The target is ribosomal protein S18 alanine N-acetyltransferase from Rhodospirillales. Its binding site spans strands carrying a cluster of glutamates, loops rich in aromatic residues, and a hydrophobic patch where strand meets helix.

Target sequence: MMIELIPASLVHAPLLSGMHGICFADRWSTEAMVELLEMPGAEGLLAVDGNSLTPSTVPPGPAGMVLWRVAGDEAEILTIAVLPPWRRSGLGQRLLEAAARASRAKGAVVMFLEVADDNLGAQALYLANGFAKVGLRKGYYADKDAIVMRRDF

The starting 94-residue minibinder: SNEELREEAFDDLKQLMIDGGKDKEALKELKEVVKKVSGGNEEDLEDFEDLEEDLEEAKSESEAFRDVKYFARKMSRRHPNLLGQLFPRPITNV

The predicted pose of the binder on its target:
Amino acid sequence: MMIELIPASLVHAPLLSGMHGICFADRWSTEAMVELLEMPGAEGLLAVDGNSLTPSTVPPGPAGMVLWRVAGDEAEILTIAVLPPWRRSGLGQRLLEAAARASRAKGAVVMFLEVADDNLGAQALYLANGFAKVGLRKGYYADKDAIVMRRDF
Amino acid sequence: SNEELREEAFDDLKQLMIDGGKDKEALKELKEVVKKVSGGNEEDLEDFEDLEEDLEEAKSESEAFRDVKYFARKMSRRHPNLLGQLFPRPITNV
């Protein structure tokens, strides 16, 4: 399995929307993905297994994505997702570190994200990667709170 | 219409995120959308007042961005049929 990380751009907005819809019930539209990618300081990466950009429930195909934003000396993860066939294989950590590295190269000294308070697997990943809990956003998700996490570079 | 309200809310939120909460016209327009959506729900208006205070106190553009996102998520959660999903979730399964 050879997974490449490539820059996400406006031409990928339909793909990003489709991948998001596989991972989340509340899919962002193609238009919403365009708006995200056009925000000042926004960047993204696609993880691609093989040579297919058609969303699939089996390899090969697009495997994951991360979108982030750098504003001043701070970065924030906007969204990060790994499609089910590629989960628990280290791809999430690889995407997170690539976003962190790119953010640092743009002058960021800190990165933030939000995670559901019952998503213990993702929290463990973030803790292992230098993030610490710094806050709580009540009712951020439907019936759940979000933990705000911070990683200093 | 519901679609028009959703589009206006999204545009106002996006503008506030881009400019770090400095666009007072976008903030004013968003307040009017919140009033229309609330239908007398004091919680919506209190959340908007909290956003206004948070934006005045924000120490960075990035902090303002997070404050606006938090407000947008609360409004989407409370009004799923009218506003829908205004922003994607940051993460679910990795």

The binder engages mainly through its fourth helix and a tail containing a short strand. All structures and outcomes here are computed predictions rather than measurements. Each variant is built on, and compared with, the best design so far, called the baseline.

Under F10K/I91A, predicted affinity goes up. In the binder's first helix, F10 rests against target E35, whereas K10 only grazes it, and binder K14 loses its salt bridge to that glutamate. In the tail, A91 still touches target I80, so a small side chain appears sufficient there. These contacts don't explain the gain, but both substitutions enter the baseline.

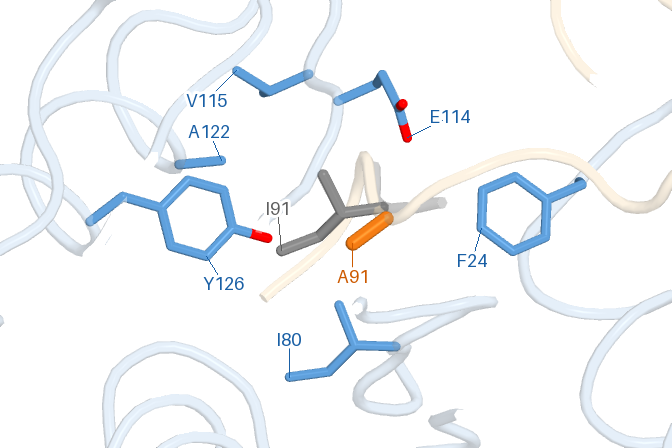
I91A near target F24 and I80, with the old side chain gray, the new one orange and target residues blue. Dashes in these pictures mark polar contacts in a single prediction; the text goes by what most predictions agree on, which may be fewer bonds.

The F65Y/Y70R change seems to hurt predicted binding. On the fourth helix, F65 nestles among target M39, R69, E76 and L78, while tyrosine, just a hydroxyl larger, keeps only R69. Binder Y70 lies against target R137 and Y140 and hydrogen-bonds to the K138 backbone. Arginine gives that up and brings a like charge close to R137. Either substitution could be responsible.

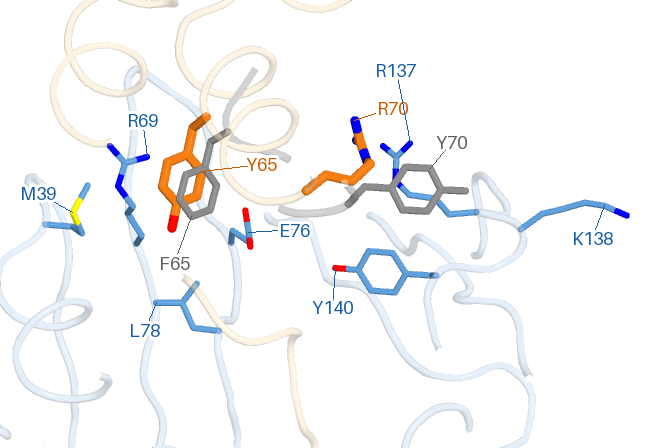
F65Y/Y70R with target M39, R69, L78, R137 and Y140.

The binder with Y70E/V94L is predicted to underperform the baseline. E70 forms a salt bridge with target R137 but loses Y140 and K138. At the binder's tip, L94 reaches more of the hydrophobic patch than valine does, adding target A81, V82 and Y126. Losing the tyrosine may outweigh those additions, though the leucine's own effect is unknown.

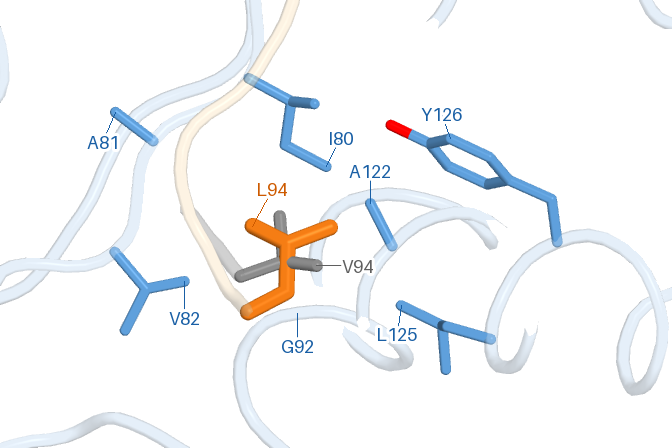
V94L among target I80, V82, L125 and Y126.

Under Q85F/R89Q, modelled affinity holds about steady, and the baseline stays. In the tail loop, Q85 touches target D26 and W28, while phenylalanine finds no lasting partner. Q89 gives up arginine's salt bridge to target D26 but stays against F24 and Y141. Binder R73 now pairs with D26, which may compensate.

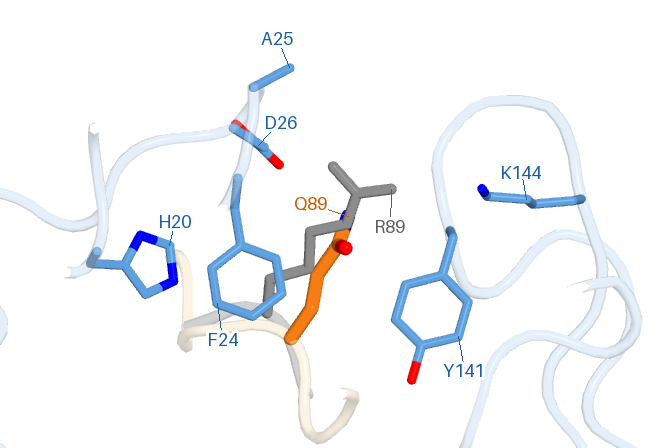
R89Q beside target F24, D26 and Y141.

The R66N/R89Y change appears to hurt badly, leaving no reliable predicted binding pose. In the baseline, R66 on the fourth helix forms salt bridges with target E74 and E76 and leans on F112, while binder R89 pairs with target D26. Since the previous variant tolerates losing R89, R66N is the likelier cause, although a bulky tyrosine at 89 could contribute.

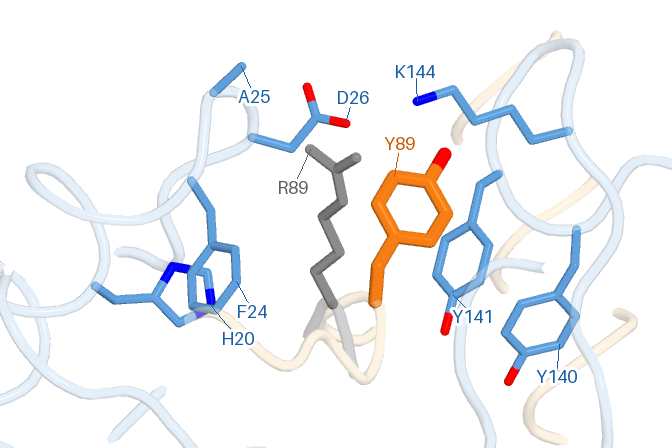
R89Y with target F24, D26, Y140 and Y141.

The binder with K10T/R66G falls far below the baseline in predicted binding and cannot be placed on the target with confidence. K10 has only a glancing contact with target E35 to lose, so suspicion again falls on position 66. Glycine removes the charge facing target E74 and E76, and it also tends to destabilize helices.

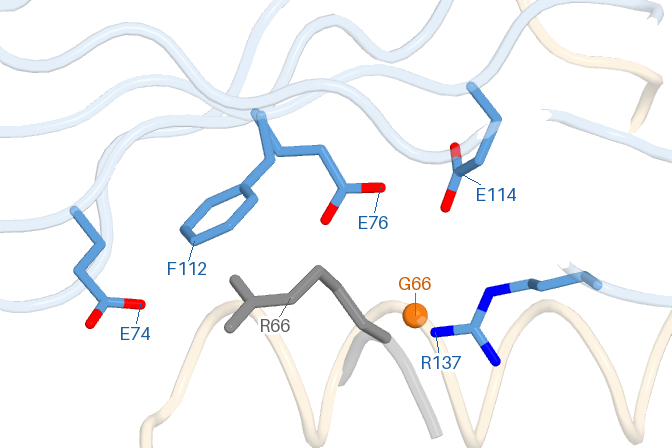
R66G opposite target E74, E76 and F112.

Under R66K/K69A, expected affinity drops sharply, again without a dependable pose. Alanine removes binder K69's salt bridges to target E76 and E114. Lysine keeps the charge at 66 but lacks arginine's broad guanidinium group, which is well suited to spanning two glutamates. The substitutions can't be separated, but retaining a positive charge at 66 is not enough here.

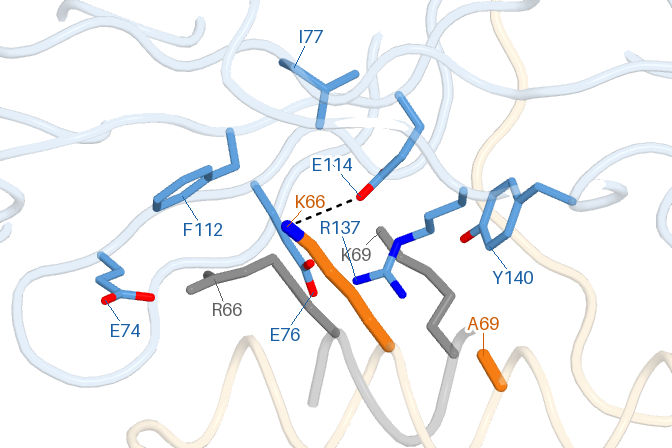
R66K/K69A facing target E74, E76 and E114.

The R77N/R89Q change seems to help predicted binding. On the fourth helix, N77 keeps arginine's hydrogen bond to the target's G139 backbone and adds another to that of Y140. Q89 replaces the salt bridge to target D26 with a hydrogen bond. A short amide may fit the backbone near position 77 better, though neither substitution is tested alone. Both are carried forward.

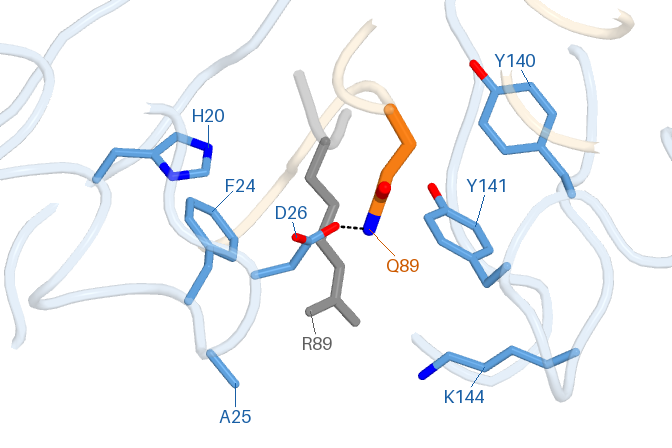
R89Q near target D26, Y140 and Y141.

The binder with F65R/P90S is predicted to trail the baseline by a wide margin. R65 loses phenylalanine's contacts, including target M39 and L78, and puts a positive charge beside target R69, whose salt bridge to binder E61 disappears. In the tail, S90 hydrogen-bonds to the target's E114 backbone but gives up proline's contacts with Y140 and Y141. As with F65Y, a more polar group at 65 seems a poor match for this partly hydrophobic surface.

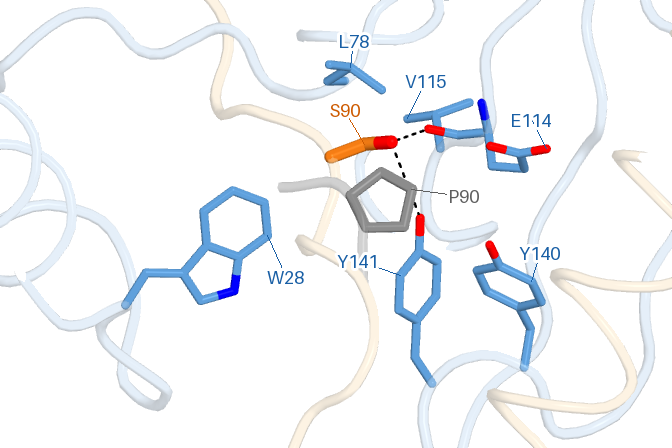
P90S with target E114, Y140 and Y141.

Under D67N/Q89T, computed affinity rises. Binder N67 trades a salt bridge with target R137 for a hydrogen bond. T89 keeps the contacts with target D26 and Y141 and adds a hydrogen bond from its backbone to W28. Threonine's branched side chain may steady the loop, but the gain belongs to the pair, and both join the baseline.

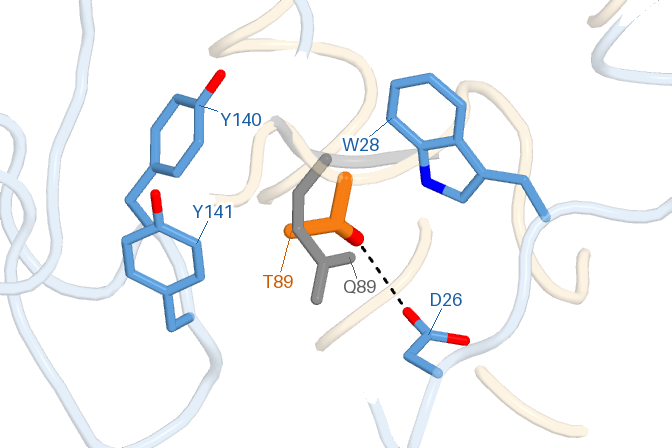
Q89T beside target D26, W28 and Y141.

The K69S/V94E change looks very damaging to predicted binding. Binder S69 has no stable partner, so the salt bridges to target E76 and E114 vanish. E94 brings a charge into the hydrophobic patch and loses target I80 and V82. Each substitution plausibly costs something, since each removes chemistry that complements its surroundings.

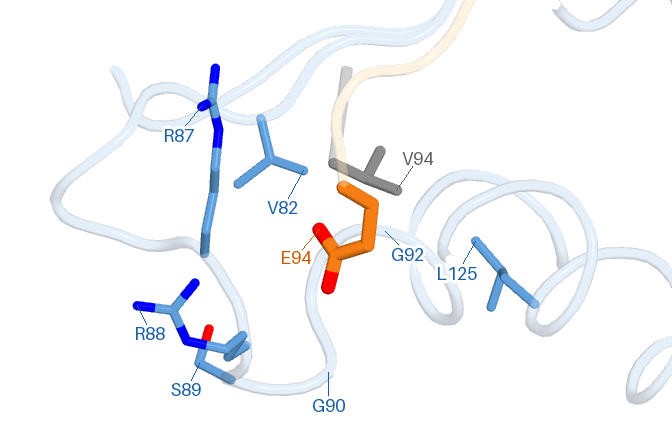
V94E near target V82, G92 and L125.

The binder with R66L/Y70R is expected to bind far more weakly than the baseline, and its placement is uncertain. Leucine cannot replace R66's salt bridges to target E74 and E76, and Y70R removes the ring that lies against target R137 and Y140. Both positions have featured in earlier losses, which suggests that their original side chains matter.

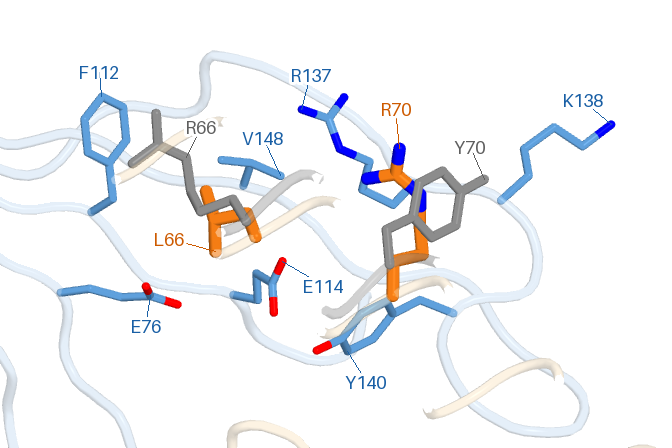
R66L/Y70R with target E76, F112, R137 and Y140.

Under Y70E/N93D, predicted affinity falls steeply. E70 pairs with target R137 and this time keeps Y140, but again lacks the K138 hydrogen bond. In the binder's strand, N93 hydrogen-bonds to target C23 and R87 and pairs backbone to backbone with I80 and V82. Aspartate loses those bonds and forms a salt bridge with target R88. Its side chain cannot donate hydrogen bonds as asparagine's does, which may unseat the strand.

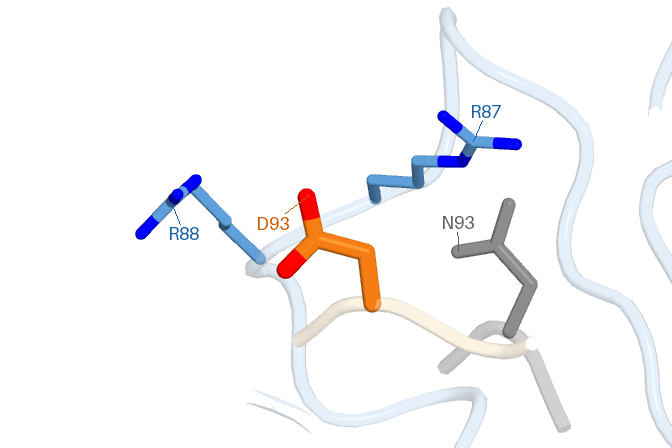
N93D near target R87 and R88, with the old binder overlaid on the new pose.

The S62R/P88V change seems to hurt modelled binding severely. Binder R62 reaches target E74, E76 and F112, the same partners that binder R66 uses, and takes over its salt bridge to E74. The two arginines may be competing for one spot. In the tail, V88 keeps proline's contact with target W28 but loses L36.

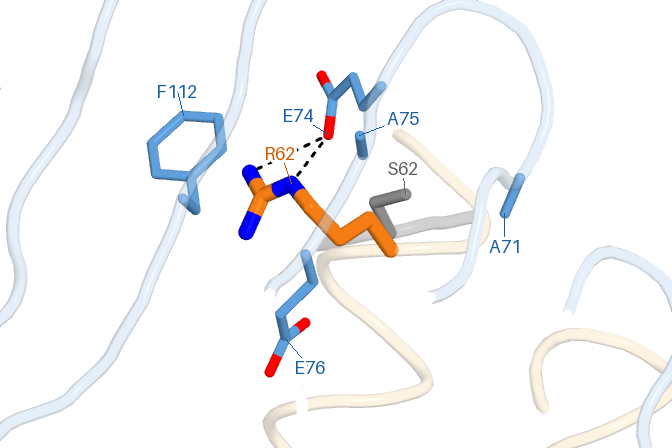
S62R beside target E74, E76 and F112.

The binder with N77M/P90V is predicted to fall well short of the baseline. M77 touches target Y141 and A142 but loses asparagine's hydrogen bonds to the G139 and Y140 backbone. V90 contacts target L78 in place of Y140. The missing hydrogen bonds, a looser loop without proline, or both could explain the drop.

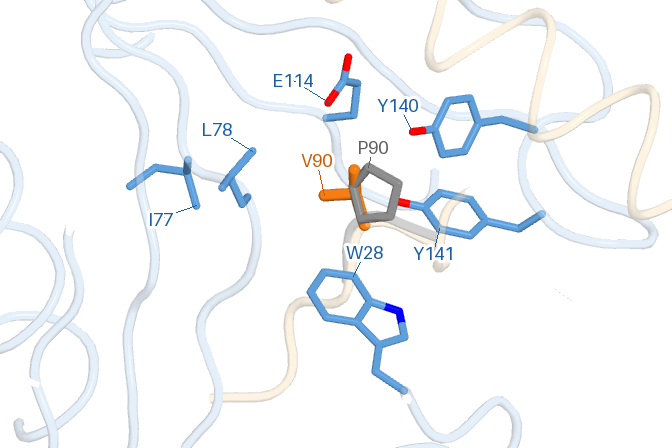
P90V among target L78, Y140 and Y141.

The best design overall carries F10K/D67N/R77N/R89T/I91A. It has a confidently modelled interface and is predicted to bind far better than the start.

Its sequence: SNEELREEAKDDLKQLMIDGGKDKEALKELKEVVKKVSGGNEEDLEDFEDLEEDLEEAKSESEAFRNVKYFARKMSNRHPNLLGQLFPTPATNV

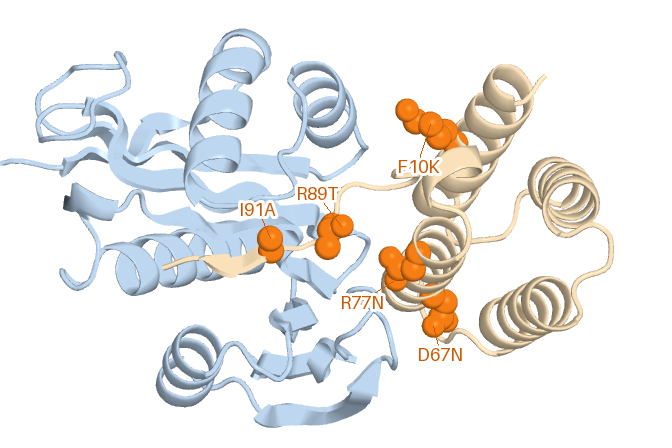
The whole final complex, with the target pale blue, the binder pale orange and side chains that differ from the start as orange spheres.

Because the substitutions come in pairs, the lessons for single positions are inferences. On the binder's fourth helix, the predictions favor R66 and K69 against the target's E74, E76 and E114, flanked by phenylalanine at 65 and tyrosine at 70. Neutral amides suit 67 and 77. In the tail, they favor prolines at 88 and 90, a small polar residue such as threonine at 89, asparagine at 93 and a compact hydrophobic residue at 94, with alanine sufficient at 91.

The predictions argue against replacing R66 or crowding it with another arginine, placing positive charges beside target R69 or R137, and putting acidic residues at binder positions 70, 93 or 94. Several weaker variants gain a salt bridge, so an added charge pair should be weighed against the packing and hydrogen bonds it displaces.